The target was a gluconate 2-dehydrogenase subunit 3 family protein from Alteromonadaceae, possibly a single domain of it.

Target sequence: MNMSRRDALKTLMLGSGVALASSSLLSVANRVYAAVAKGEAMDLAFLKADQAKDIELMTHIILPKSAELPGAQDVAIVPFIDAVYAKLMSAEEQEKFLRGLSLVQKQFREEQGASFSQASEDARVSFISALYNLPESDKWETLKLIDLSQAPAGKEDIYHLYHFLFNLRALTLEGYFNSELVGESVTAYLPVPGPYDADMTIDENTRVWSIN

Starting antibody Fv (heavy chain H: and light chain L:, each numbered sequentially): VH: QVQLTESGPGLVAPSQSLSITCTVSGFLLSYNGVHWVRQPPGKGLEWLVVIRGQGKKSYNSALKSRLSISKDNSKSQVFLKMNSLQTDDTAMYYCARGKDMSYWGQGTTLTVSS VL: DIELTQSPATLSVTPGDSVSLSCRASQSVDDQLHWYQQKSHESPRLLIKYASESMSGIPSRFSGSGSGTDFTLSINSVETEDFGMYFCQQSDDDLFTFGGGTKLEIK

All structures and binding outcomes here came from prediction, and none was measured.

## Variant 1: H:L28Y

The swap H:L28Y, in CDR-H1, gave a poorer predicted binder than the starting design, which served as the template. H:Leu28 had rested against Ala52 and Lys53 on a target helix. With tyrosine, the complex could not be modelled confidently. The longer, rigid ring may have fitted that surface less well than a compact aliphatic side chain.

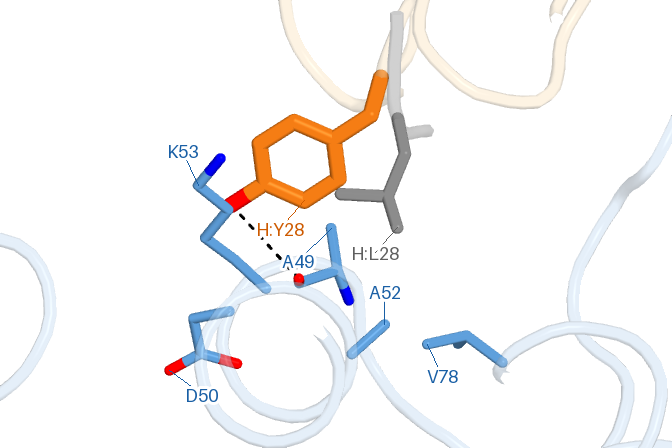
H:L28Y near target Ala49, Ala52 and Lys53, with the old side chain in gray, the new one in orange and target residues in blue. Dashes in these pictures mark polar contacts in a single prediction; the description keeps to bonds found in a majority of the models.

## Variant 2: H:F27P

H:F27P was also a poorer predicted binder. H:Phe27 had only grazed target Ala49, and the variant had no reliable pose. So small a contact explained little. Proline removes an aromatic ring and restricts the backbone, so it may have reshaped CDR-H1.

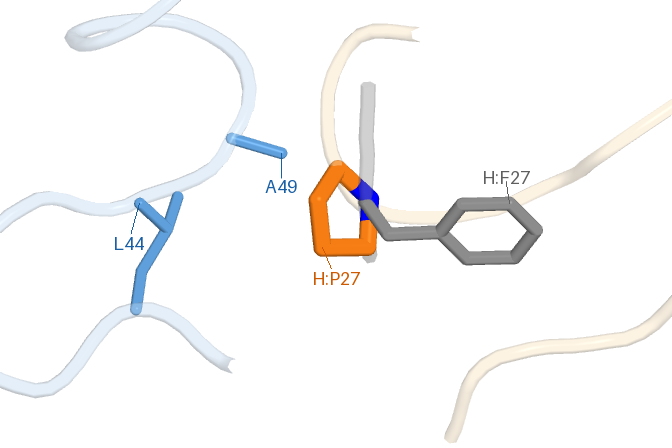
H:F27P beside target Leu44 and Ala49.

## Variant 3: H:G98R

In CDR-H3, H:G98R produced a poorer predicted binder. H:Gly98 had lain at the edge of contact with Ala41 in a target loop. The arginine variant's placement was uncertain, but a long side chain could have crowded a spot where the two backbones came close.

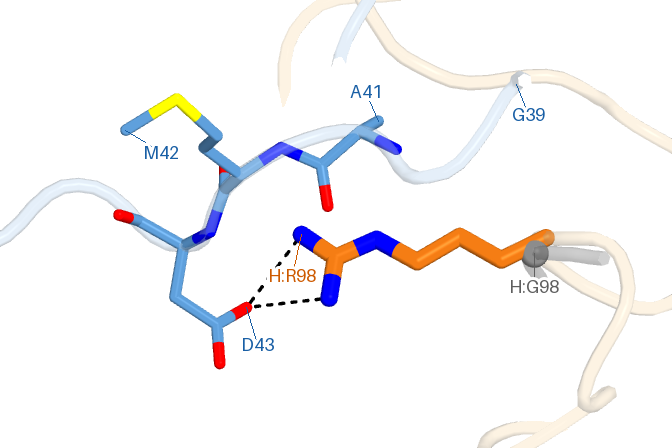
H:G98R with target Gly39, Ala41, Met42 and Asp43.

## Variant 4: H:Y31L

With H:Y31L, the Fv became a poorer predicted binder. H:Tyr31 in CDR-H1 had packed against target Met42, Glu56, Ala76, Val78 and Pro79, and hydrogen-bonded to Glu56. No dependable pose emerged for leucine, which kept the hydrophobic character but probably lacked the reach and flat face to cover this patch.

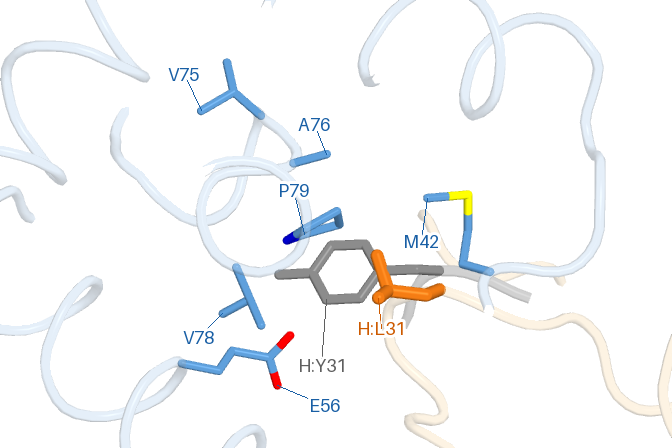
H:Y31L among target Met42, Glu56, Ala76, Val78 and Pro79.

## Variant 5: H:R97K

The conservative swap H:R97K made a poorer predicted binder. H:Arg97 in CDR-H3 had formed a salt bridge with target Asp43. Lysine preserved the charge, yet left the binding mode unresolved. This suggested that arginine's length and its planar group of hydrogen-bond donors mattered too.

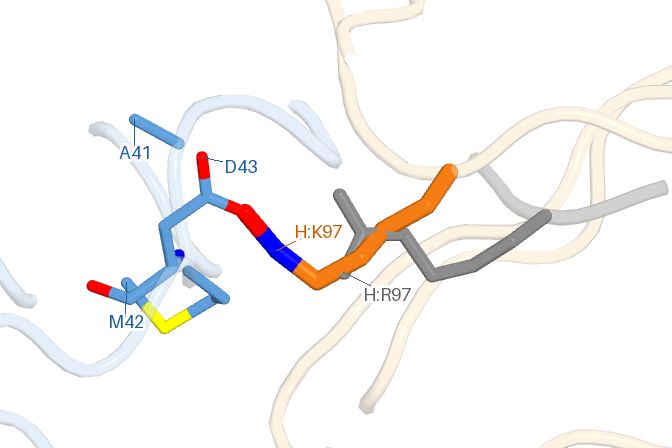
H:R97K next to target Ala41, Met42 and Asp43.

## Variant 6: H:Y31N

H:Y31N yielded a poorer predicted binder than the template. Asparagine can hydrogen-bond, but it was likely too short and polar to replace the tyrosine ring against target Met42, Val78 and Pro79. Its own contacts could not be established.

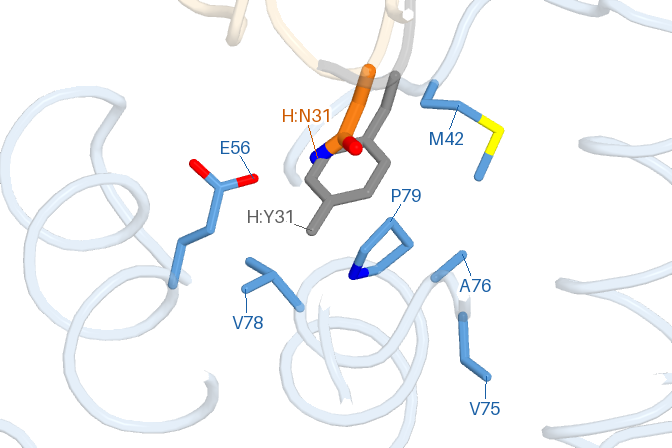
H:Y31N with target Met42, Glu56, Val78 and Pro79.

## Variant 7: H:R97F

H:R97F resulted in a poorer predicted binder, with no trustworthy pose. Phenylalanine offered bulk but no charge to pair with target Asp43. Taken with the lysine result, this pointed to a need for both the charge and the shape of arginine.

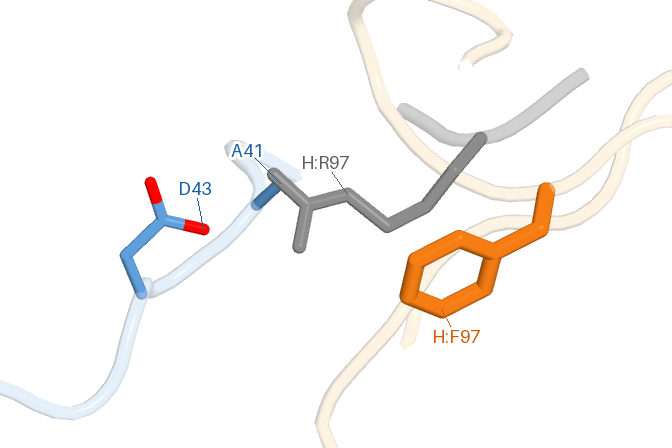
H:R97F beside target Ala41 and Asp43.

## Variant 8: H:Y31R

The H:Y31R variant was a poorer predicted binder. In principle arginine could have paired with target Glu56, but no convincing arrangement appeared. The rest of the tyrosine's patch was largely nonpolar and probably suited a charge badly.

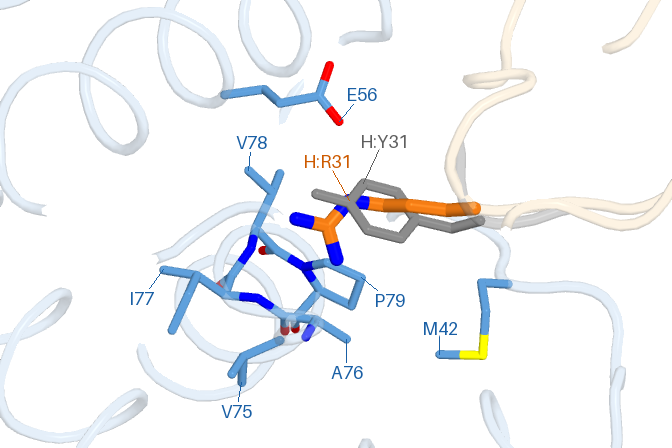
H:Y31R laid onto the template's pose, near target Met42, Glu56, Val78 and Pro79.

## Variant 9: H:S102D

H:S102D, in CDR-H3, gave a better predicted binder and became the template. H:Ser102 had made no consistent contact with the target, whereas the aspartate just brushed target Ala41. That slight touch did not explain the gain. An indirect effect on the loop's conformation was possible.

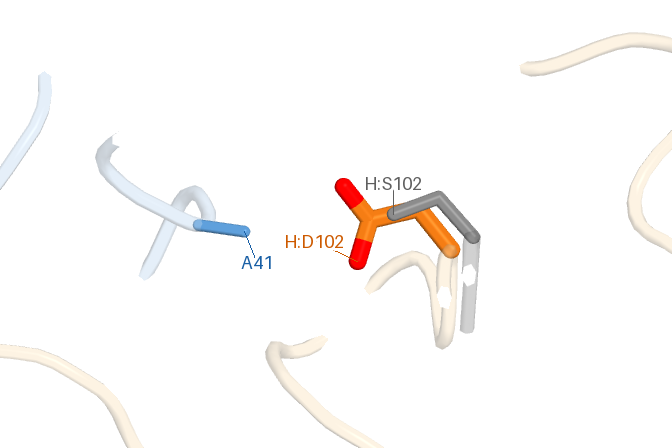
H:S102D near target Ala41.

## Variant 10: H:S30Y

Adding H:S30Y made the new template a poorer predicted binder. H:Ser30 in CDR-H1 had hydrogen-bonded to target Glu56. Tyrosine also carries a hydroxyl, but much farther from the backbone, perhaps too far to keep that bond. The variant's pose remained uncertain.

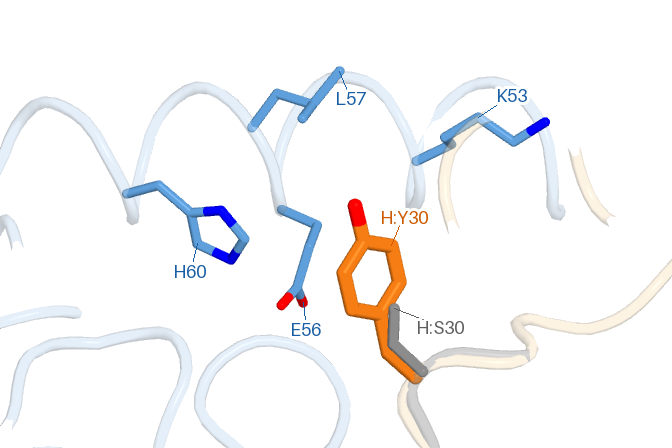
H:S30Y with target Lys53, Glu56, Leu57 and His60.

## Variant 11: H:G26L

H:G26L was a much poorer predicted binder. H:Gly26 in CDR-H1 had only skimmed target Ala49, and leucine could not be placed with confidence. The lost contact hardly accounted for so large a drop. The loop may have needed a backbone conformation that glycine adopts easily.

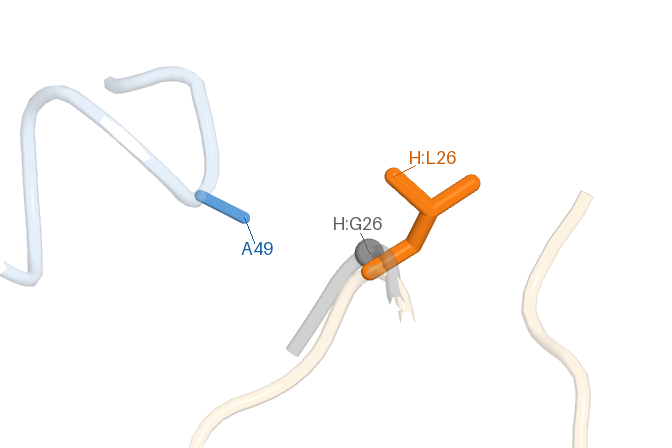
H:G26L beside target Ala49.

## Variant 12: H:Q54L

In CDR-H2, H:Q54L produced a much better predicted binder and was carried forward with H:S102D. H:Gln54 had lightly touched target Gln73 and Asp74. Leucine kept those light contacts and added others with target Val36, Val75 and Ala76, nonpolar neighbours that plausibly suited it better than an amide.

The interface also shifted elsewhere. H:Arg97 gained a hydrogen bond to the backbone of target Met42, and H:Lys99 packed against target Glu40. H:Tyr31 picked up target Leu44, while giving up its packing on Ala76 and both its packing and hydrogen bond with Glu56. Since leucine's own contacts were faint, much of the gain may have come from this resettling.

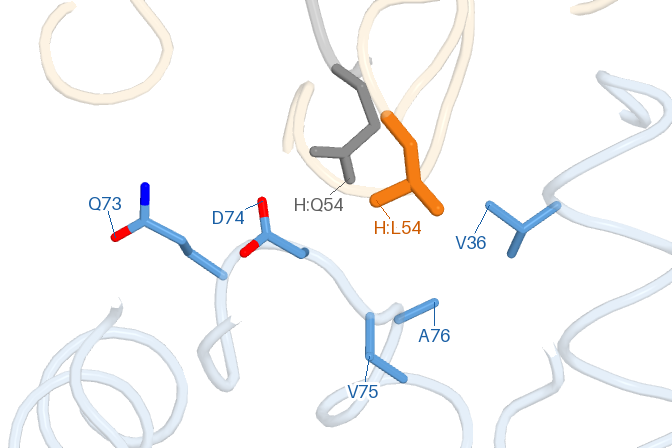
H:Q54L among target Val36, Gln73, Asp74, Val75 and Ala76.

## Variant 13: H:Y31F

Against the updated template, H:Y31F was a poorer predicted binder. Phenylalanine retained the tyrosine's packing on target Met42, Leu44 and Pro79 and added Val36 and Val78. H:Leu54 settled against target Val36, and H:Leu28 traded target Lys53 for Ala49. However, H:Arg97 and H:Asp100 lost their hydrogen bonds to the target backbone at Met42 and Ala41, respectively. The extra packing apparently did not make up for them. The tyrosine hydroxyl had no listed partner in the template, so its contribution may have been indirect.

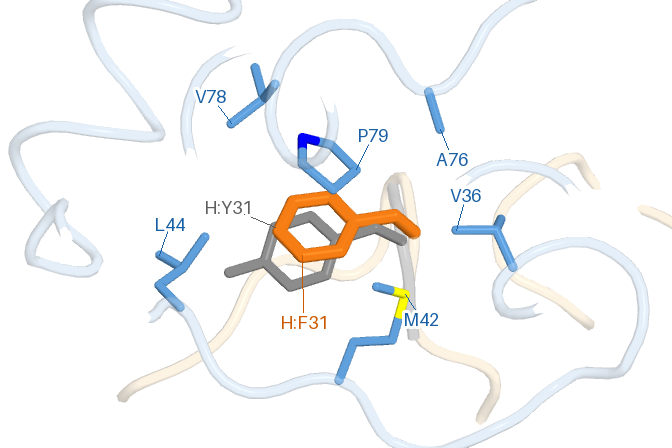
H:Y31F with target Val36, Met42, Leu44, Val78 and Pro79.

## Variant 14: H:Y31K

H:Y31K left the Fv a much poorer predicted binder, without a well-defined pose. As with arginine, a flexible, charged side chain seemed a poor substitute for the ring that had lain against target Met42, Leu44 and Pro79.

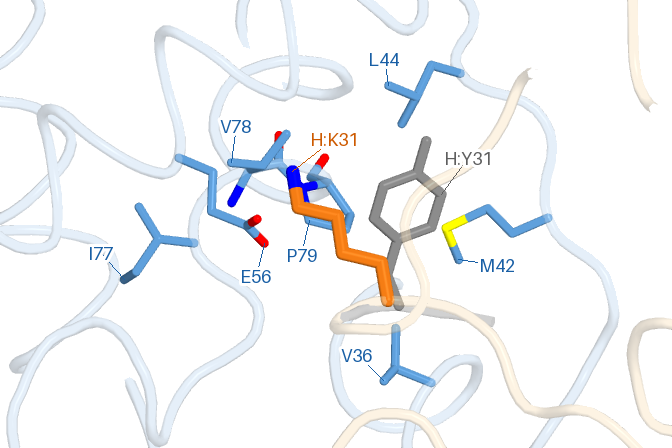
H:Y31K laid onto the template's pose, near target Met42, Leu44, Glu56 and Pro79.

## Variant 15: H:Y31I

H:Y31I gave a much poorer predicted binder. Isoleucine reached the same target residues as tyrosine: Met42, Leu44 and Pro79. H:Leu54 gained packing on target Asp74, and H:Leu28 again moved from target Lys53 to Ala49. H:Arg97 and H:Asp100 lost the same backbone hydrogen bonds as with phenylalanine. The steeper drop suggested that an aromatic ring filled this site better than a branched side chain, even one touching the same partners.

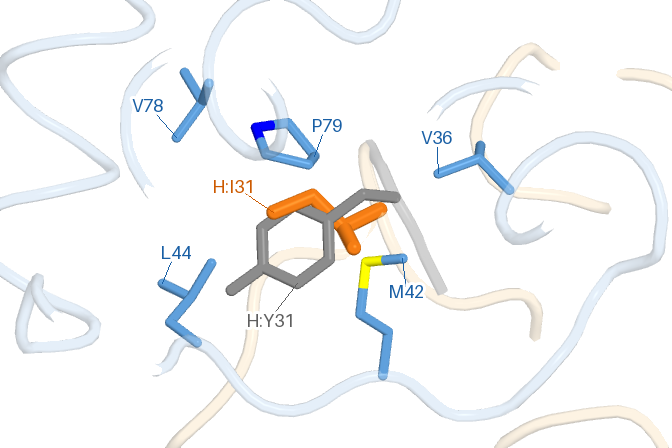
H:Y31I among target Val36, Met42, Leu44, Val78 and Pro79.

## Variant 16: H:N32G

With H:N32G in CDR-H1, the design was a much poorer predicted binder. H:Asn32 had both packed against target Met42 and hydrogen-bonded to its backbone. Glycine had no side chain for either role and may also have loosened the loop. No reliable complex was obtained.

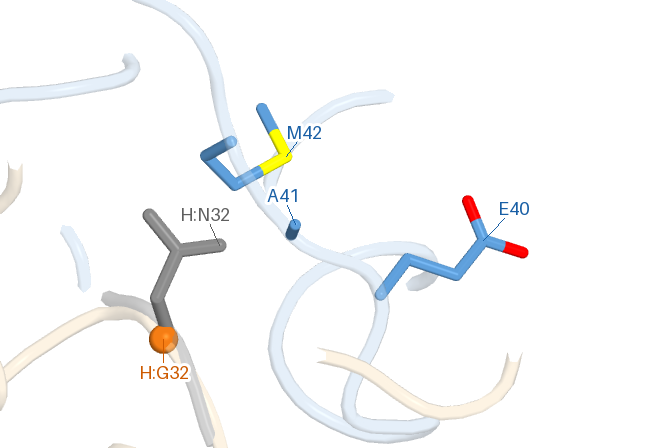
H:N32G beside target Glu40, Ala41 and Met42.

## Overall result

The best design was variant 12, carrying H:S102D/Q54L. It was a much better predicted binder than the start, with a confidently modelled interface.

Final sequence: VH: QVQLTESGPGLVAPSQSLSITCTVSGFLLSYNGVHWVRQPPGKGLEWLVVIRGLGKKSYNSALKSRLSISKDNSKSQVFLKMNSLQTDDTAMYYCARGKDMDYWGQGTTLTVSS VL: DIELTQSPATLSVTPGDSVSLSCRASQSVDDQLHWYQQKSHESPRLLIKYASESMSGIPSRFSGSGSGTDFTLSINSVETEDFGMYFCQQSDDDLFTFGGGTKLEIK

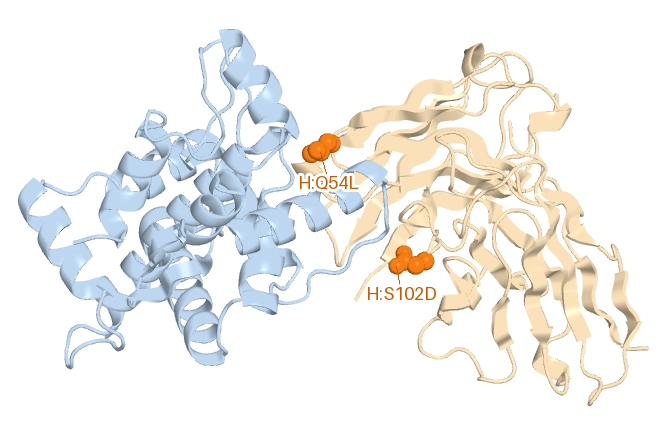
The final complex, with the target in pale blue, the binder in pale orange and the side chains that differ from the start as orange spheres.

## What the predictions favored

The heavy chain carried the modelled interface, much of it against the target loop from Gly39 to Leu44. The predictions favored hydrogen-bonding partners for that loop's backbone: H:Asn32 and H:Arg97 at Met42, H:Asp100 at Ala41, and the backbone of H:Lys99 at Gly39. The salt bridge to target Asp43 called specifically for arginine at H:97.

On the nonpolar patch of target Met42, Leu44 and Pro79, H:Tyr31 outdid every replacement tried. The target helix bearing Ala52, Lys53 and Glu56 suited aliphatic H:Leu28 and the short hydroxyl side chain of H:Ser30. The gains came from lightly contacting positions, with leucine at H:54 and aspartate at H:102.

The predictions argued against large side chains in place of H:Gly26, H:Ser30 or H:Gly98, proline at H:27, tyrosine at H:28, charge at H:31, and removal of the H:Asn32 side chain. They also disfavored added packing that came at the expense of hydrogen bonds to the target backbone.